The target was a DUF982 domain-containing protein from Sphingomonas.

Target sequence: MYHYLDRTTSSLDLGGRFIVWATRGWVQAVGRRHCPCNALIEGFTRWNAAEALQPFSMAMAILHCEAREPLYFRAPGHSRVSDDEALMLDLFEQAPRRPQAEMREMLGMIVPPESAPALQIAIETAAAAFEAIGLSPSAQQ

Starting nanobody, numbered sequentially rather than by an antibody scheme: EVQLVESGGGLVQTGDSLRLSCAASGSIYRIYYMAWFRQAPGKQRELVARVYLFFEPDYADFAKVRFTISRDTAKQTVYLQMSSLRPEDTAVYYCAVYKRGKLYWGQGTQVTVSS

Backbone model:
């Protein structure tokens, strides 16, 4: 299978499961009016991913506040990947592999042009940190 | 609500090339993939090719060599370049887009390849 659409979370590799967990946890924390970095730091530290937390949280903040259309993420523990969770997995898998100009163009489909540069830096920084510790997701299984 | 308009179909001879276009309008952000399907008389609709937002295109086996799918992200338009056309390629070609769990369809454009 070469895409994330309508996957079960249990079918994802380690990086995929971590990123879905982090995305859902971020949104849950904001919905509860809690600091998402505080809510996530224990899990990021346990997985040796502390350096990814700040750029990941910045990417989530930009997406949450600036997306052209609202993103839908499932509740923590939900057994299936939403389309927008699949989008997150796509972004983190592809960021280390794609030329920056292609990433910028694709991010313009998600956020307005004025938001795309900051989002790109945040995603690329978080993706590099995930890759360095073996948490980069892959759709091939 | 996504609306799709196909164009570029017509009558051509064996060996000719043809380029199909499909423009998406309406709620066009975060279209996960755009695709071409075709339906020949008496047959089921079948995938020709699809292009994802981030992944390499998929092609049906019959299309891998002779057809190329591409998209213009700024115009939200998908193209199908068809080369070395054969009578077996005669069909109605449908544009489709996948967005938020739903597949949206165009009305189709007729391609007829004569001997």
């Amino acid at each position: 299978m070469y895409h994330y659409l309508d996957r079960t979370t249990s079918s994802l590799d380690l990086g995929g499961r971590f990123i879905v967990w982090a995305t859902r946890g971020w949104v849950q924390a904001v919905g509860r009016r809690h600091c998402p970095c505080n809510a996530l730091i224990e899990g990021f530290t346990r997985w040796n991913a502390a350096e990814a937390l700040q750029p990941f949280s910045m990417a989530m903040a930009i997406l949450h506040c600036e997306a052209r259309e609202p993103l839908y993420f499932r509740a923590p523990g939900h057994s299936r990947v939403s389309d927008d969770e699949a989008l997150m997995l796509d972004l983190f898998e592809q960021a280390p592999r794609r030329p920056q100009a292609e990433m910028r163009e694709m991010l313009g489909m998600i956020v307005p042009p004025e938001s795309a540069p900051a989002l790109q830096i945040a995603i690329e920084t978080a993706a590099a940190a995930f890759e360095a510790i073996g948490l980069s997701p892959s759709a091939q299984q | 609500e996504v609306q799709l308009v196909e164009s570029g179909g017509g009558l051509v001879q064996t060996g000719d090339s043809l380029r199909l276009s499909c423009a998406a309008s309406g709620s066009i952000y975060r279209i996960y993939y755009m695709a071409w399907f075709r339906q020949a008389p008496g047959k089921q609709r079948e995938l020709v090719a699809r292009v994802y937002l981030f992944f390499e295109p998929d092609y049906a086996d019959f299309a891998k060599v002779r057809f190329t799918i591409s998209r213009d992200t700024a115009k939200q338009t998908v193209y199908l370049q068809m080369s070395s056309l054969r009578p077996e390629d005669t069909a109605v070609y449908y544009c489709a887009v996948y967005k938020r769990g739903k597949l949206y369809w165009g009305q189709g454009t007729q391609v007829t390849v004569s001997s």

All structures and binding outcomes here came from prediction, and nothing was measured.

## Trial 1: R100K

R100K in CDR3 left predicted affinity about level with the starting design, the initial reference. The arginine had formed a salt bridge with the target's D84 and hydrogen bonds with its D83 and P70. Lysine paired with the target's E69 instead, so another acidic partner may have compensated. R100 stayed.

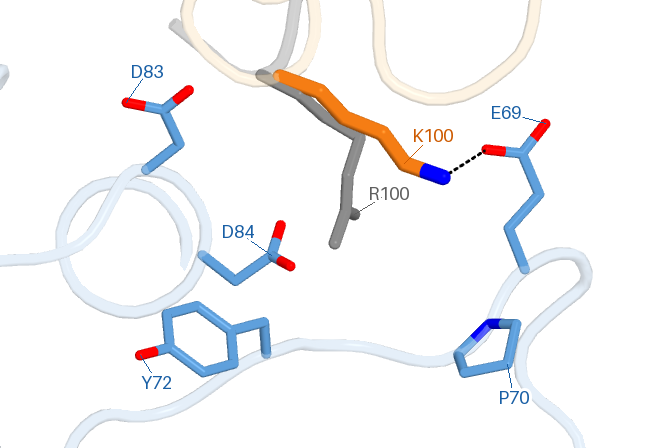
R100K near target E69, P70, D83 and D84, with the old side chain gray, the new one orange and target residues blue. These views use one predicted model apiece and draw its polar contacts as dashes; some don't hold up in repeat predictions, and the text doesn't count them.

## Trial 2: Y29F and Y98M

Combining Y29F in CDR1 with Y98M in CDR3 gave a large predicted loss, with no reliable placement of the nanobody. Y29 had hydrogen-bonded to the target's R68 and touched its E69 and M109, while Y98 had rested against target L5 and D83. Both mutations removed a hydroxyl, but their effects could not be separated. Neither was kept.

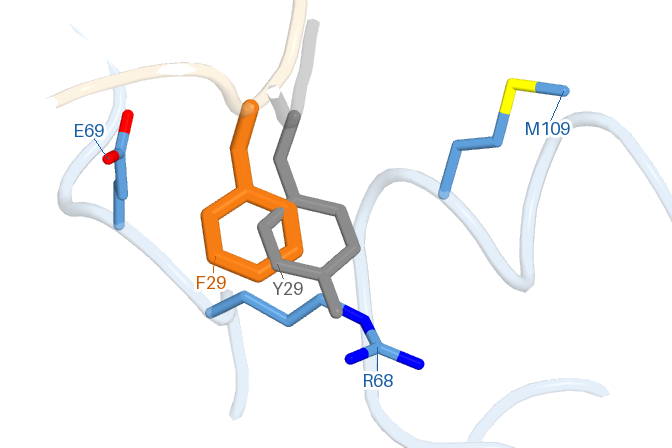
Y29F beside target R68, E69 and M109.

## Trial 3: Y98F

With Y98F alone, predicted binding was far weaker, and again no trustworthy complex emerged. Phenylalanine retained the ring that had met the target's L5 and D83, which suggested that the hydroxyl mattered. Y98 had shown no hydrogen bond to the target, though, so its contacts did not explain why. The tyrosine stayed.

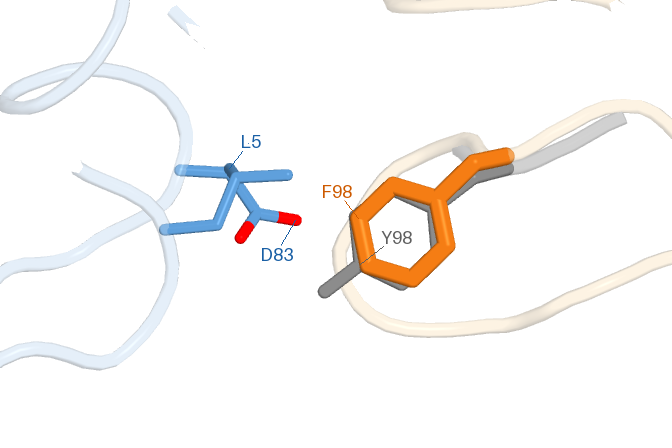
Y98F beside target L5 and D83.

## Trial 4: R30Y and F54E

R30Y in CDR1 plus F54E in CDR2 was predicted to weaken binding greatly and left the binding mode uncertain. R30 had formed salt bridges with the target's E69 and D84. F54 had sat among target L87, L91 and M106, close to D90, probably an awkward place for a negative charge. Either mutation could have been responsible, and both were dropped.

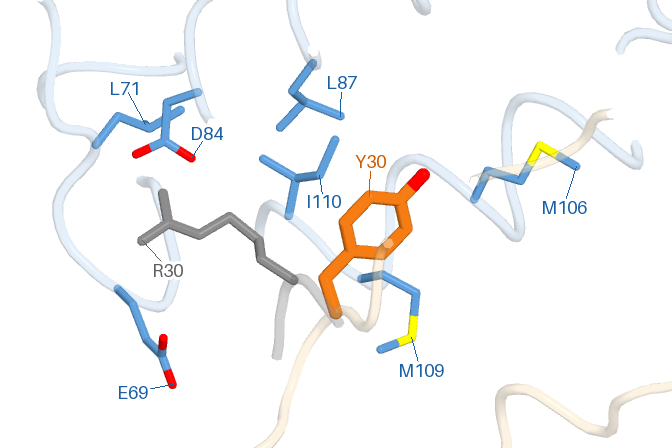
R30Y, laid onto the earlier design's pose, near target E69, L71, D84 and L87.

## Trial 5: Y29R and Y32F

Predicted affinity was much lower with Y29R and Y32F, both in CDR1, and no dependable structure resulted. The first put a positive charge where tyrosine had bonded to the target's R68. The second removed the hydroxyl from a residue that had hydrogen-bonded to target D90. Repulsion and a lost bond were both plausible causes. The reference was unchanged.

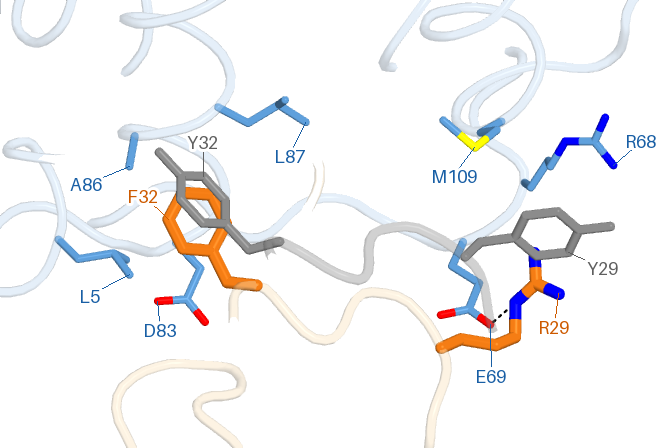
Y32F and Y29R near target L5, R68, E69, A86 and M109.

## Trial 6: R30N and G101E

R30N in CDR1 together with G101E in CDR3 gave a predicted gain. N30 gave up arginine's salt bridges and its contact with the target's L71 and L87, retaining a hydrogen bond to the backbone of target E69. E101 preserved glycine's backbone bond to target D83 and added a salt bridge with target R74, despite bringing a like charge near D83.

The new charge pair may have helped, as may the smaller residue at 30, but neither was tested alone. Both entered the reference.

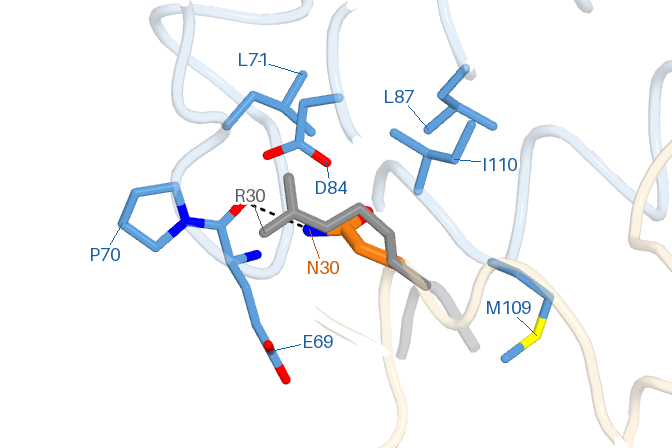
R30N near target E69, P70, L71, D84 and L87.

## Trial 7: F55A

The modelled interaction got much stronger with F55A in CDR2. Phenylalanine had lain against the target's Y4, D90 and E93, whereas alanine touched only its H3. Meanwhile, the nanobody's Y32 gained contact with target D83 and a hydrogen bond to D84, although S27 and Y29 lost their bonds to target E69 and R68.

The bulky ring, partly set against acidic side chains, may have kept the loops from seating well. A55 was carried forward.

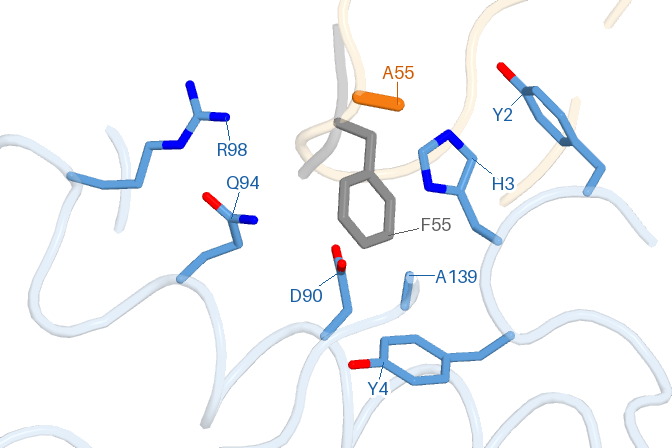
F55A near target H3, Y4 and D90.

## Trial 8: L53Y

L53Y in CDR2 was predicted to weaken binding. Leucine had fitted against L87 and D90 on a target helix, while tyrosine reached to the target's M106 instead. The nanobody's Y32 also lost its hydrogen bond to target D84. This spot seemed to suit a compact hydrophobic side chain, and L53 stayed.

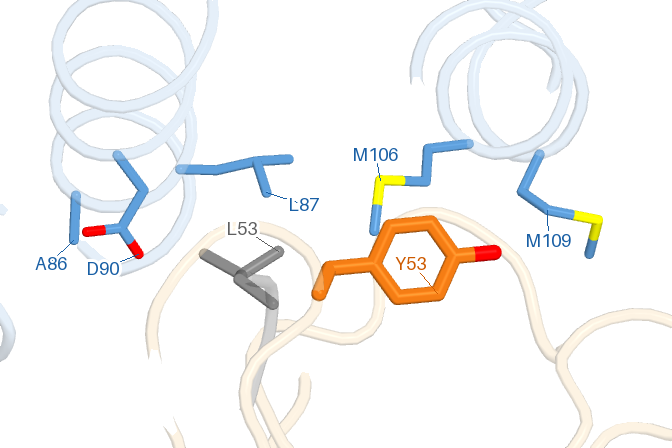
L53Y near target L87, D90 and M106.

## Trial 9: Y33L

Predicted affinity was lower after Y33L in CDR1. Tyrosine had spanned Y2 and L5 near the target's N terminus, but leucine reached only L5. The neighbouring Y32 also lost its hold on target D83 and D84. The larger ring probably covered this stretch better, and it was retained.

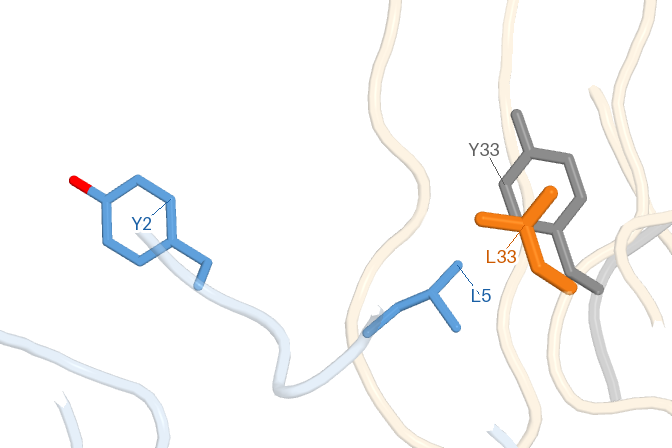
Y33L beside target Y2 and L5.

## Trial 10: Y32I

Y32I in CDR1 brought a predicted loss. In the reference, this tyrosine touched the target's D83, L87 and M109 and hydrogen-bonded to its D84. Isoleucine met only target L5 and D83. Shorter and without a hydroxyl, it apparently could not serve both the hydrophobic and acidic parts of the site. Y32 stayed.

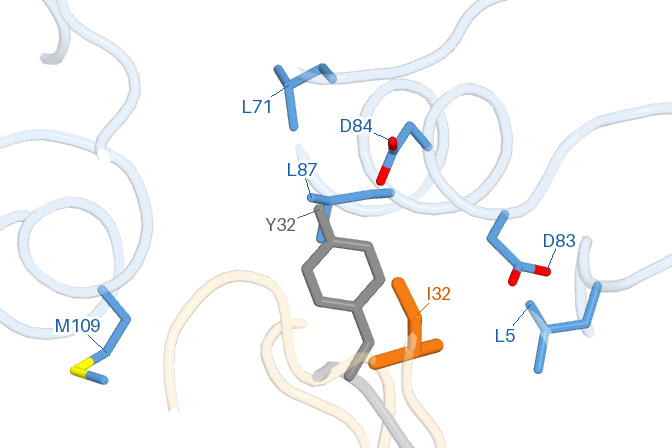
Y32I near target L5, D83, D84, L87 and M109.

## Trial 11: F54K

With F54K in CDR2, the modelled interaction got weaker. Phenylalanine had nestled among the target's L91, Q94, M103 and M106, with its backbone bonded to target D90 and R98. Lysine still touched target E102 and M106 and formed a salt bridge with E105, but lost those backbone bonds. The charge pair seemed a poor trade for a seat in a largely hydrophobic pocket, and the mutation was dropped.

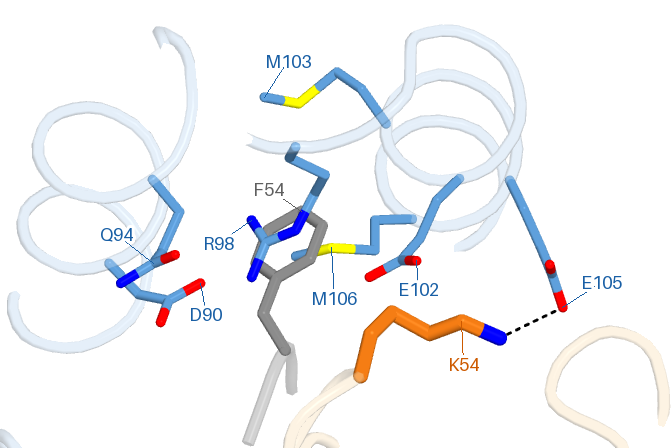
F54K near target D90, R98, E102, E105 and M106.

## Trial 12: Y52F and L53K

Predicted binding was far weaker with the adjacent CDR2 mutations Y52F and L53K. Y52 had covered the target's Y2, H3 and L5, of which phenylalanine kept only H3. K53 lost leucine's snug fit against target L87 and D90, merely grazing L87, M106 and I110. A charge among those nonpolar residues was probably unfavorable, though Y52F may have contributed too. Neither was kept.

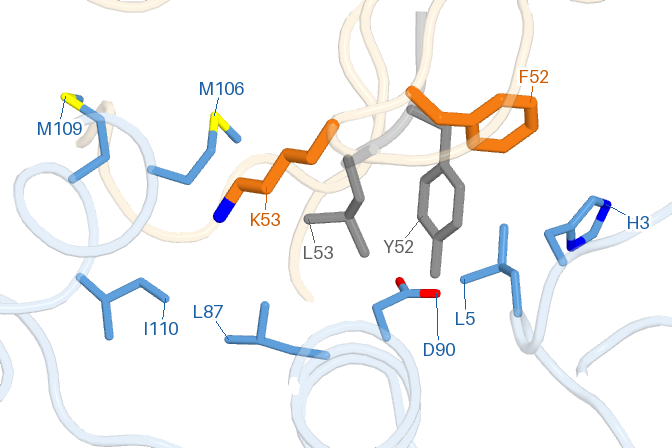
Y52F and L53K near target H3, L5, L87, M106 and I110.

## Trial 13: R50L

R50L in CDR2 lowered predicted affinity. Arginine had rested against the target's Y2, while leucine made no consistent contact with the target. Arginine's length and flat, charged tip suit an aromatic neighbour, and leucine probably fell short. The nanobody's Y32 also lost its bond to target D84. R50 stayed.

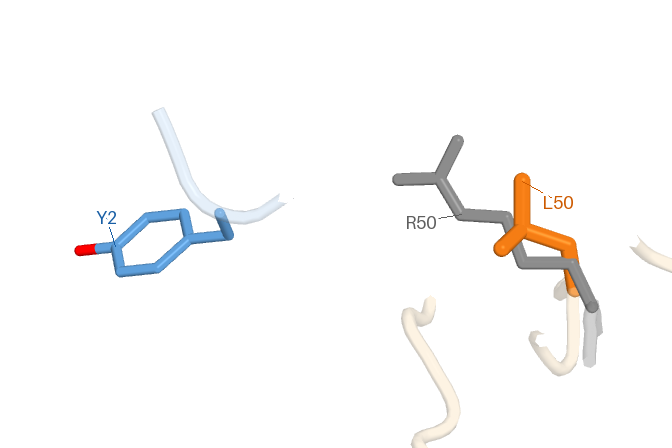
R50L beside target Y2.

## Trial 14: K99M

A large predicted loss followed K99M in CDR3. Lysine had formed a salt bridge with the target's E69, whereas methionine, similar in shape but uncharged, found no lasting partner. The nanobody settled differently, and its Y29 and N30 lost their hydrogen bonds to E69 too. The charge appeared to anchor the binder on this target loop, and K99 was retained.

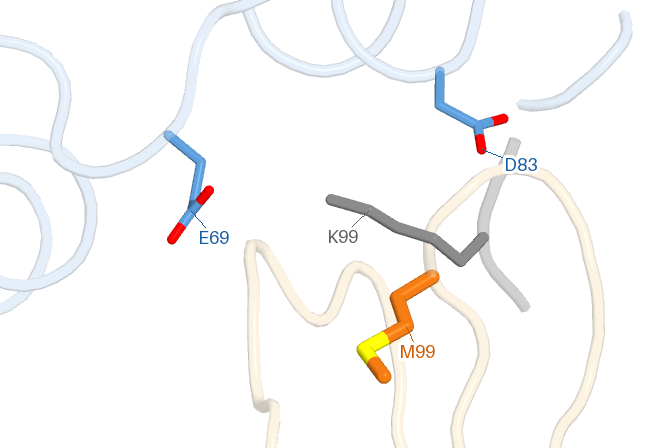
K99M near target E69 and D83.

## Trial 15: Y29Q

Y29Q in CDR1 made the modelled interaction much weaker. Tyrosine had leaned on the target's R68, with a backbone hydrogen bond to its E69. Glutamine touched both but lost that bond, the nanobody moved, and its Y32 left target D83 and D84. Tyrosine may have helped set the binding orientation, consistent with the earlier paired mutations here. It stayed.

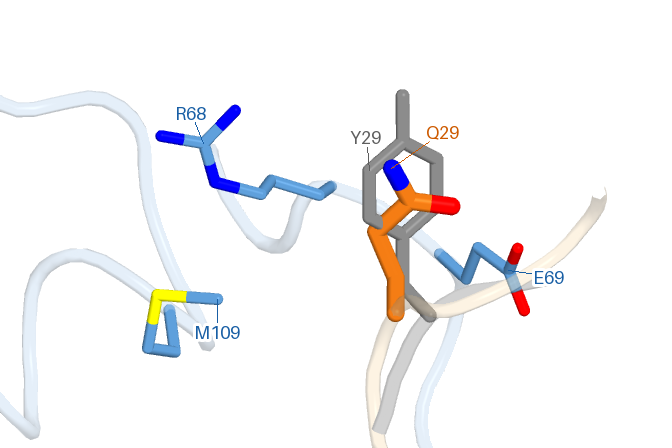
Y29Q beside target R68, E69 and M109.

## Trial 16: F54L

Predicted affinity was higher with F54L in CDR2. Leucine touched less of the target than phenylalanine had, keeping Q94 and M106, but unlike lysine it preserved the backbone bonds to target D90 and R98. A smaller hydrophobic residue may have fitted more easily.

The nanobody's Y52 gained contact with target Y4. Its S27 and Y29 also regained their bonds to target E69 and R68, but that had happened in variants with predicted losses too, so it hardly explained the result. L54 was kept.

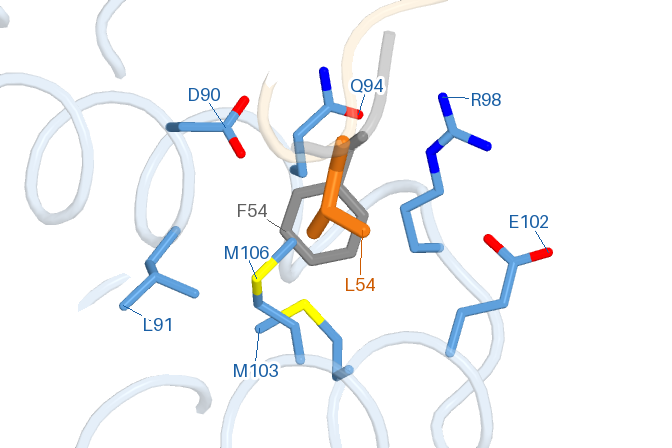
F54L near target D90, Q94, R98 and M106.

## What the predictions favor

The best design carried R30N, F54L, F55A and G101E. Its predicted binding was far stronger than the start's, and its interface was modelled with confidence.

Final sequence: EVQLVESGGGLVQTGDSLRLSCAASGSIYNIYYMAWFRQAPGKQRELVARVYLLAEPDYADFAKVRFTISRDTAKQTVYLQMSSLRPEDTAVYYCAVYKREKLYWGQGTQVTVSS

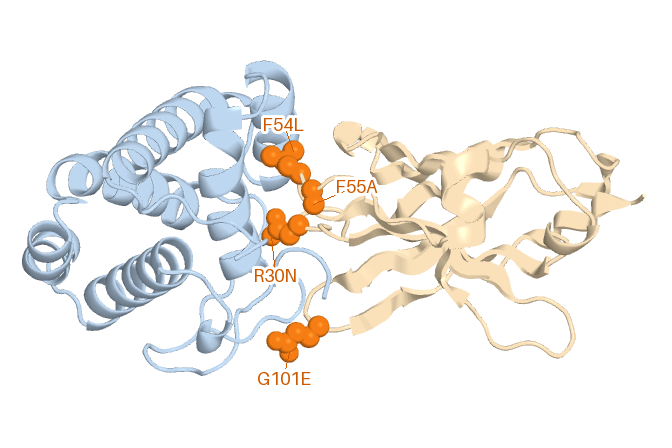
The final complex, with the target pale blue, the binder pale orange and side chains that differ from the start as orange spheres.

Around the target's R68, E69 and D84, the predictions favored tyrosines at binder positions 29 and 32 and a positive charge at 99. Position 100 accepted arginine or lysine. N30 and E101, the latter facing target R74, were supported only as a pair.

Against the target's N-terminal stretch, they favored the long or aromatic side chains of the binder's Y33, R50 and Y98, probably Y52 as well, and a small residue at 55. Along the helices bearing target L87 and M106, leucine did best at binder positions 53 and 54.

The changes to avoid, by these predictions, were bulky rings at 53 or 55, charges at 53 or 54, shorter side chains at 29, 32, 33 or 50, and removing the charge at 99 or the hydroxyl at 98.